# Reading a nanobody interface, one replacement at a time

The target is a bacterial AsnC family transcriptional regulator.

Target sequence: MGLRAYLLIRIADDVSREQAEKALRQVEGMPEVDFADPVVGSYDLVVMVETAQNAGAVAEQICRLAWVKSLEILKITTSFERHRAPAA

Starting nanobody, numbered sequentially along the chain: EVQLVESGGGLVQTGGSLRLSCTASGSISIFSGMGWYRQVPGTQYELVAGIDSSGSTTYEDSVKGRFTISRDNAKNTLYLQMNSLKPEDTGMYYCAGINSANYTKSWGQGTQVTVSS

Backbone model:
Amino acid sequence: MGLRAYLLIRIADDVSREQAEKALRQVEGMPEVDFADPVVGSYDLVVMVETAQNAGAVAEQICRLAWVKSLEILKITTSFERHRAPAA
Amino acid sequence: EVQLVESGGGLVQTGGSLRLSCTASGSISIFSGMGWYRQVPGTQYELVAGIDSSGSTTYEDSVKGRFTISRDNAKNTLYLQMNSLKPEDTGMYYCAGINSANYTKSWGQGTQVTVSS
């Protein structure tokens, strides 16, 4: 029903487990957030956002949070775009 | 990759001023937003001031009216003017930028600000 994206987040190194759980609650409270899951791997948190207008704006809002070390956005599409090369 | 280097930190007495600079190795126009963060020893990071590509600014409540963030795209530099400094402003100050293409965050290595009473 709107623009959707996955946000792949790494949490800052000196954030405790308690602070990370609080950070998760902060993200889950945002109206644009459909879900947020802590994960194991190259990232610490995966967030699904849905917005009427601009998923990039939501990503920037989250990325500004001090506990966010880095964020990557994967915009969801219904068709493959042949003008883009896959990441190497 | 764009590197960010902070400068301008140091020791200053209460009530004094410092101007922090954050110089990028490339164009800061790639950043959709930039900000200054600080870490007081033993605490977590906090966003002190932010500025987006439109020039809109935000400030942490404790620094409003005392600190001013600005950016100069021609010089690829972000500034933080810090006035009326207090001992509680002591900490390591970091510059960060959010890449507009992929929203990854680039961090500087930090500059120390110490405010003596």

None of these binders was made or tested, so every structure and outcome is a computed prediction.

## 1. K105->L

Is the K105->L variant, altered in the binder's CDR3, going to bind the target worse?

Prediction: Yes, it is expected to bind far worse. Lysine packs against target C63 and hydrogen-bonds to the backbone of C63, L65 and V68. Leucine's side chain cannot donate such bonds, which may explain why no reliable binding arrangement emerges.

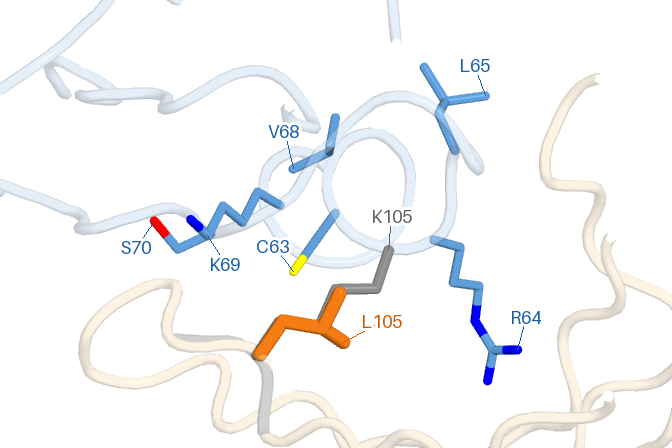
K105->L overlaid on the earlier pose near target C63, L65 and V68, with the old side chain gray, the new one orange and target residues blue. Only one of the repeated predictions is pictured each time, with dashes for its possible hydrogen bonds; some don't hold up in repeat predictions, and the text doesn't count them.

## 2. S100->R

Is S100->R, also in CDR3, likely to hurt the interaction?

Prediction: No, it is predicted to help, and this variant becomes the working design. Neither serine nor arginine touches the target consistently, so the contacts do not explain the gain.

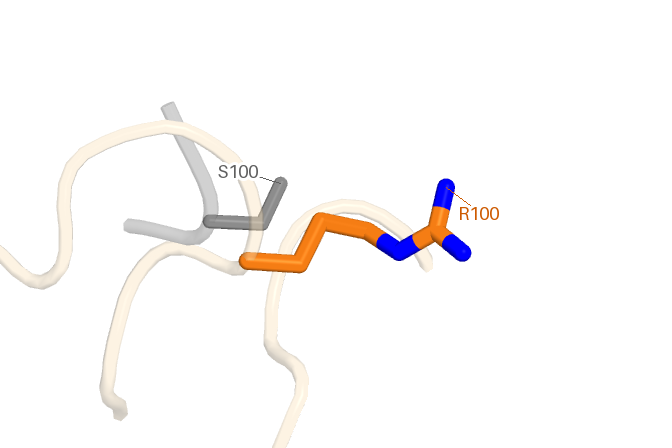
S100->R, with no target residue close enough to draw.

## 3. N99->R

Suppose the working design acquires N99->R next door: which way does binding move?

Prediction: Downward, most likely. Neither residue has a lasting target contact. Elsewhere, binder Y45 leaves target A12 and A66, and binder W107 loses its hydrogen bond to target K69, while binder Y103 and K105 gain packing on target L71 and R64, respectively. The effect may be indirect.

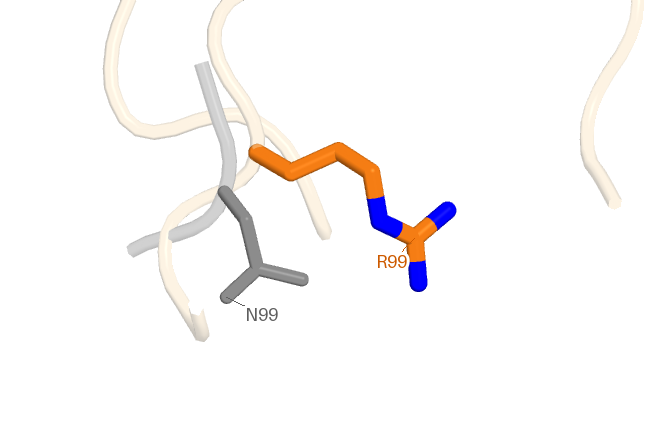
N99->R, with no target residue within drawing range.

## 4. K105->E

With K105->E, would the binder hold the target more firmly?

Prediction: No, the modelled hold is far weaker, with no dependable pose. Glutamate puts a negative charge where lysine donates hydrogen bonds to the target backbone, probably a poor match for the carbonyl oxygens there.

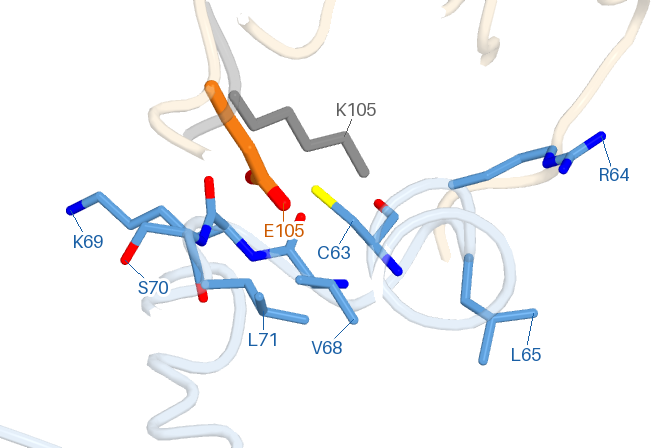
K105->E overlaid on the earlier pose beside target C63, L65 and V68.

## 5. K105->V

Should the K105->V variant bind worse than the working design?

Prediction: Yes, far worse binding is expected. The binder finds no convincing placement. Valine is short and nonpolar, so it presumably can neither reach nor bond to the backbone of target C63, L65 and V68.

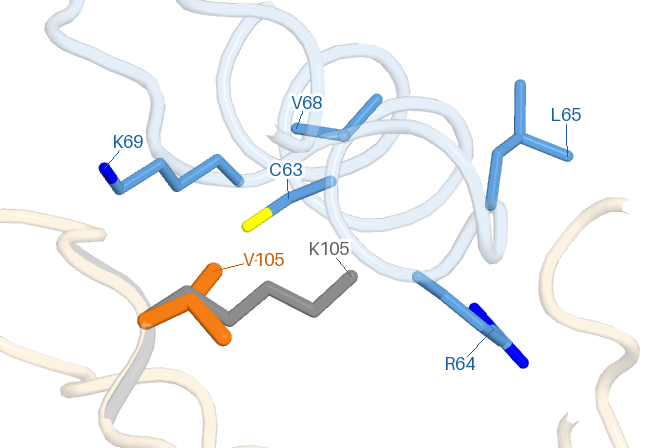
K105->V superimposed on the earlier pose near target C63, L65 and V68.

## 6. Y103->L

Does Y103->L, in CDR3, strengthen the binder's hold?

Prediction: No, predicted binding gets weaker. Tyrosine lies across target G56, A59 and E60 on a helix and I73 on a strand. Leucine keeps A59 and I73 and adds target L71, but gives up G56 and E60. Binder K105 also gains packing on target K69, while binder Y45 loses target A12. Leucine's shorter reach may be part of the cost.

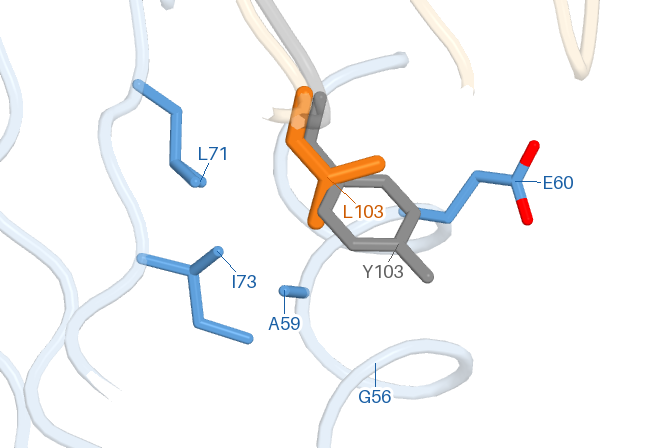
Y103->L among target G56, A59, E60, L71 and I73.

## 7. I98->K

Is the I98->K variant, another CDR3 replacement, going to bind worse?

Prediction: Yes, computed binding is far worse. Isoleucine rests against target E60, C63 and R64, whereas lysine yields no trustworthy pose. A salt bridge to E60 might seem possible, but this patch appears to prefer a compact nonpolar partner.

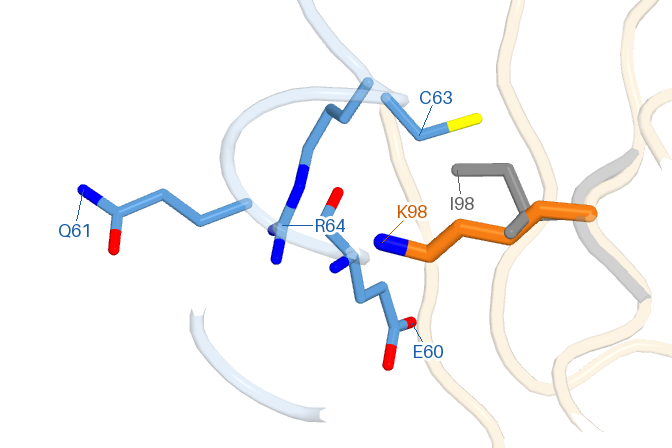
I98->K overlaid on the earlier pose near target E60, C63 and R64.

## 8. S32->A

Is S32->A, in CDR1, likely to hurt the interaction?

Prediction: No, it is expected to stay about the same, and the working design keeps serine. The hydrogen bond to target E60 gives way to packing on that residue. Binder Y103 gains a hydrogen bond to the target's G56 backbone and packing on L71, and binder K105 picks up target R64.

Binder Y45 and W107 lose the same contacts as in variant 3, so those losses alone do not decide an outcome.

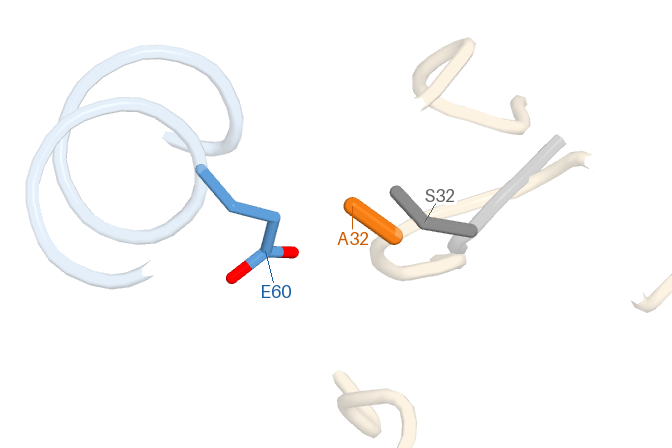
S32->A beside target E60.

## 9. G33->W

If the working design acquires G33->W in CDR1, which way does binding move?

Prediction: Upward, by a large predicted margin. Glycine only grazes target E60 in the working design, while tryptophan packs against target R64. A broad aromatic ring suits arginine's flat, charged end and hydrocarbon stem, which plausibly accounts for the gain. W33 joins R100 in the working design.

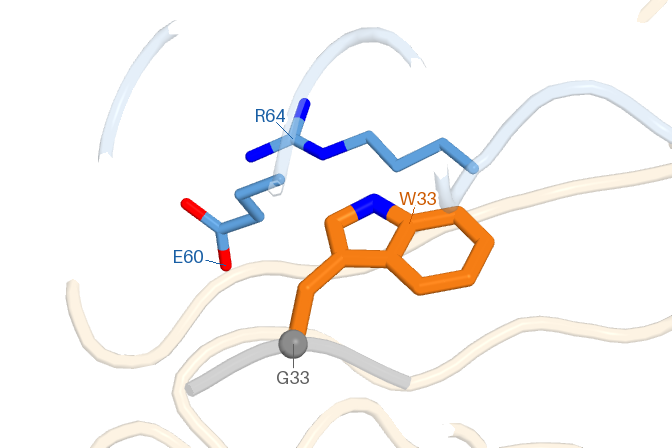
G33->W beside target E60 and R64.

## 10. I98->V

With I98->V, would the binder hold on more firmly?

Prediction: No, a looser hold is expected. Valine keeps the contact with target C63 but loses E60 and R64. It is only a methylene smaller than isoleucine, suggesting that reach matters here as well as hydrophobicity.

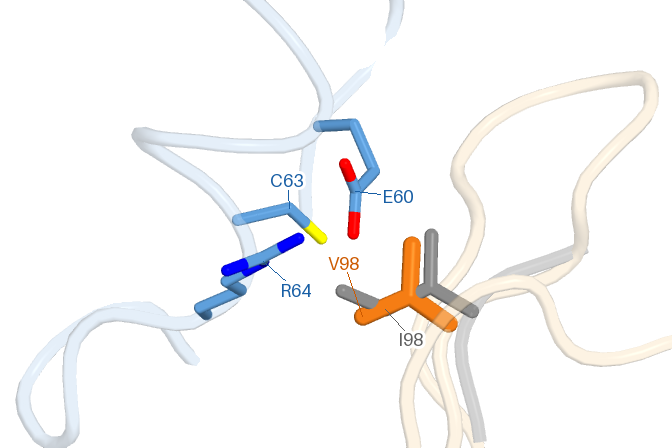
I98->V beside target E60, C63 and R64.

## 11. K105->W

Should the K105->W variant bind worse than the working design?

Prediction: Yes, it is predicted to bind far worse, and no clear pose emerges. Tryptophan has a hydrogen-bond donor, but its rigid ring probably cannot reproduce lysine's bonds to the backbone of target C63, L65 and V68.

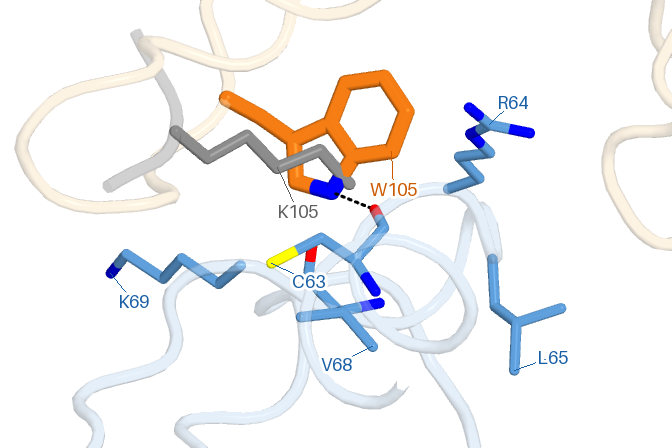
K105->W near target C63, L65 and V68.

## 12. I98->K

Now that the binder carries W33, does I98->K strengthen its hold?

Prediction: No, modelled binding gets far weaker. Replacing the isoleucine that lies against target E60, C63 and R64 again leaves the binder's placement uncertain. The added tryptophan apparently cannot compensate.

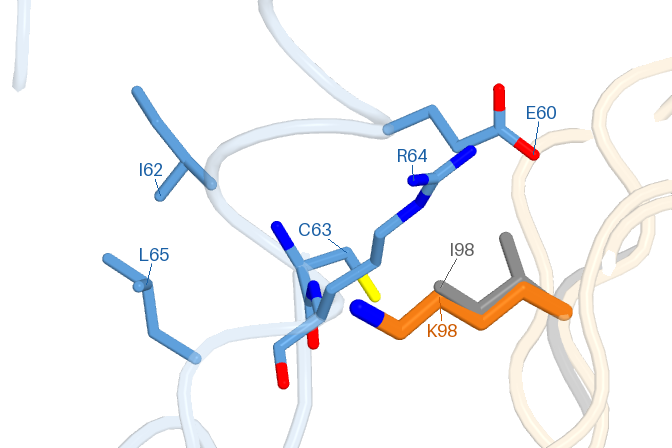
I98->K superimposed on the earlier pose beside target E60, C63 and R64.

## 13. Y103->R

Is the Y103->R variant going to bind the target worse?

Prediction: Yes, the expected loss is large. Tyrosine's packing gives way to glancing contacts with target G56, A59, E60, C63 and L71, and the binder shifts position. An opposite charge nearby, here E60, does not guarantee a salt bridge.

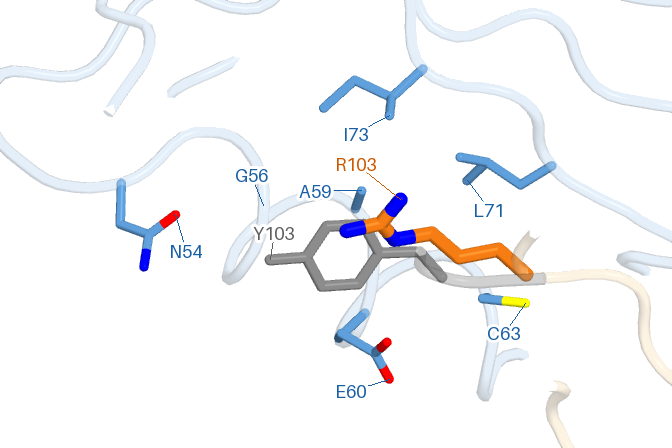
Y103->R among target G56, A59, E60, C63, L71 and I73.

## 14. Y103->K

Is Y103->K likely to hurt the interaction?

Prediction: No, the predicted interaction stays about the same, and the working design keeps tyrosine. Lysine retains packing on target G56 and I73, though not on A59 or E60. Its slender chain may span the site in a way arginine does not, so charge alone cannot explain variant 13.

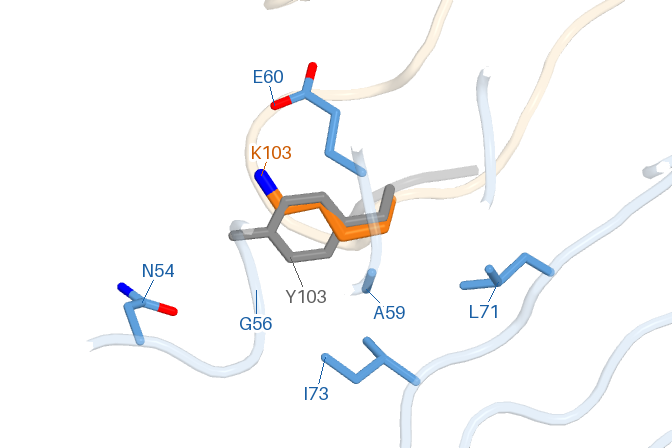
Y103->K among target G56, A59, E60 and I73.

## 15. K105->L

Suppose the working design, now carrying W33 and R100, acquires K105->L: where does binding go?

Prediction: Steeply downward, most likely. As in variant 1, leucine offers no substitute for lysine's hydrogen bonds to the target backbone, and no reliable pose appears. The improved binder seems to depend on them still.

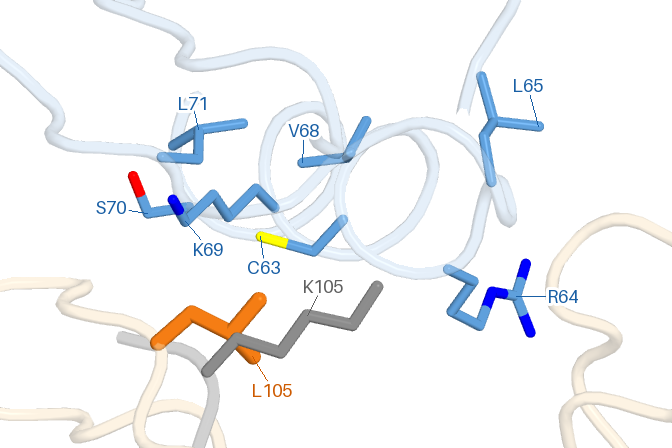
K105->L near target C63, L65 and V68.

## 16. I98->F

Would I98->F give the binder a firmer hold?

Prediction: No, the computed hold is much weaker. Phenylalanine keeps target E60 and C63 but loses R64. Binder Y103 also comes away from target A59 and E60, although binder R100 now meets target A57. The larger ring may disturb neighboring packing along the helix.

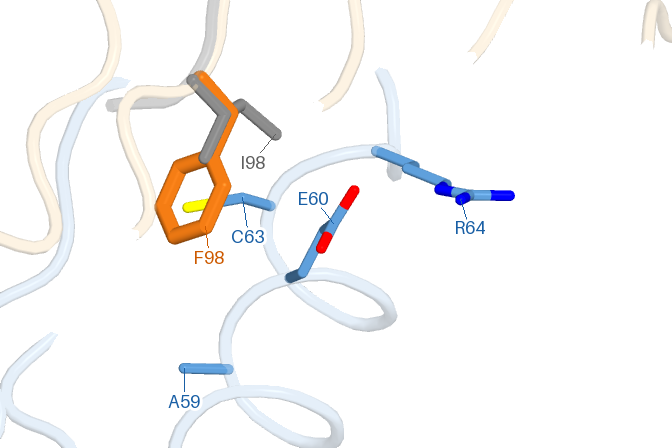
I98->F beside target A59, E60, C63 and R64.

## 17. Y103->W

Should the Y103->W variant bind worse than the working design?

Prediction: Yes, it is expected to bind far worse. Tryptophan keeps all of tyrosine's partners and adds target L71, while binder R100 gains target G56 and E60. However, binder I98 loses target E60, and binder Y45 trades target A12 and A66 for D14. Accommodating the bulkier ring may compromise the wider fit.

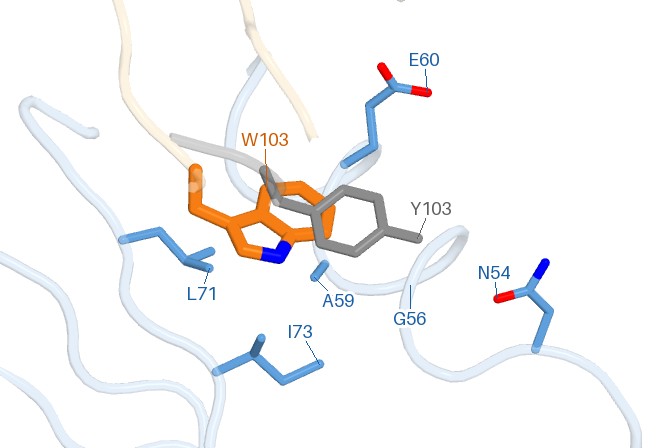
Y103->W among target G56, A59, E60, L71 and I73.

## 18. T104->P

Does T104->P, in CDR3, strengthen the binder's hold?

Prediction: No, predicted binding falls sharply. Threonine merely brushes target L71, and proline has no persistent contact, so direct contacts explain little. Proline restricts the backbone and removes its NH, which may misalign the binder's flanking Y103 and K105.

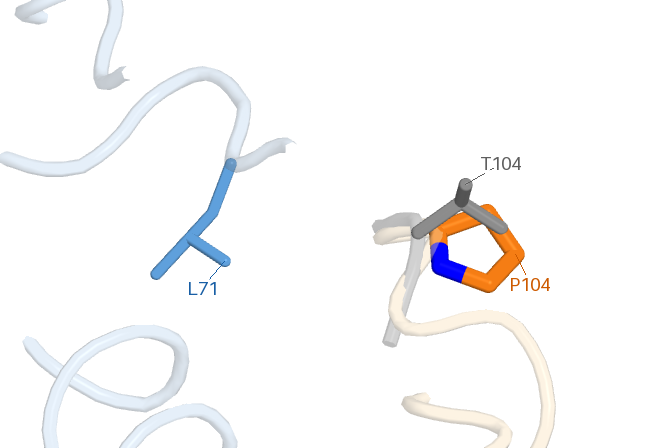
T104->P beside target L71.

## What this target wants

The best design overall carries S100->R and G33->W, and is predicted to bind far better than the starting nanobody, with a confidently modelled interface.

Final sequence: EVQLVESGGGLVQTGGSLRLSCTASGSISIFSWMGWYRQVPGTQYELVAGIDSSGSTTYEDSVKGRFTISRDNAKNTLYLQMNSLKPEDTGMYYCAGINRANYTKSWGQGTQVTVSS

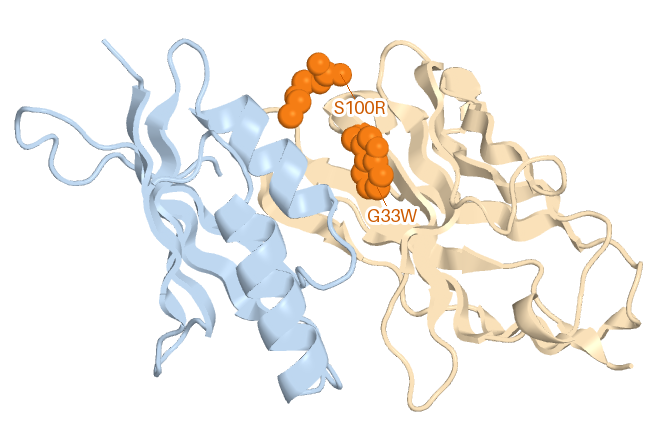
The whole final complex, with the target pale blue, the binder pale orange and side chains that differ from the start as orange spheres.

The predictions favor a binder that covers the target helix from G56 to R64 and hydrogen-bonds to the backbone at its end. In CDR3, they favor lysine at 105 for those bonds, isoleucine at 98 for a close nonpolar fit, and tyrosine at 103 to span helix and strand, with lysine about as good. Arginine at 100 helps without an evident contact.

In CDR1, they favor tryptophan at 33 against target R64, while position 32 accepts serine or alanine. The binder's framework adds hydrogen bonds from Y37 and W107 to the backbone of target R64 and K69, respectively, and packing from Y45 onto target A12 and A66, though these binder positions are never varied.

The predictions argue against leucine, valine, glutamate or tryptophan at binder position 105; valine, phenylalanine or lysine at 98; and leucine, arginine or tryptophan at 103. They also disfavor arginine at 99 and proline at 104, so even positions with little target contact need care.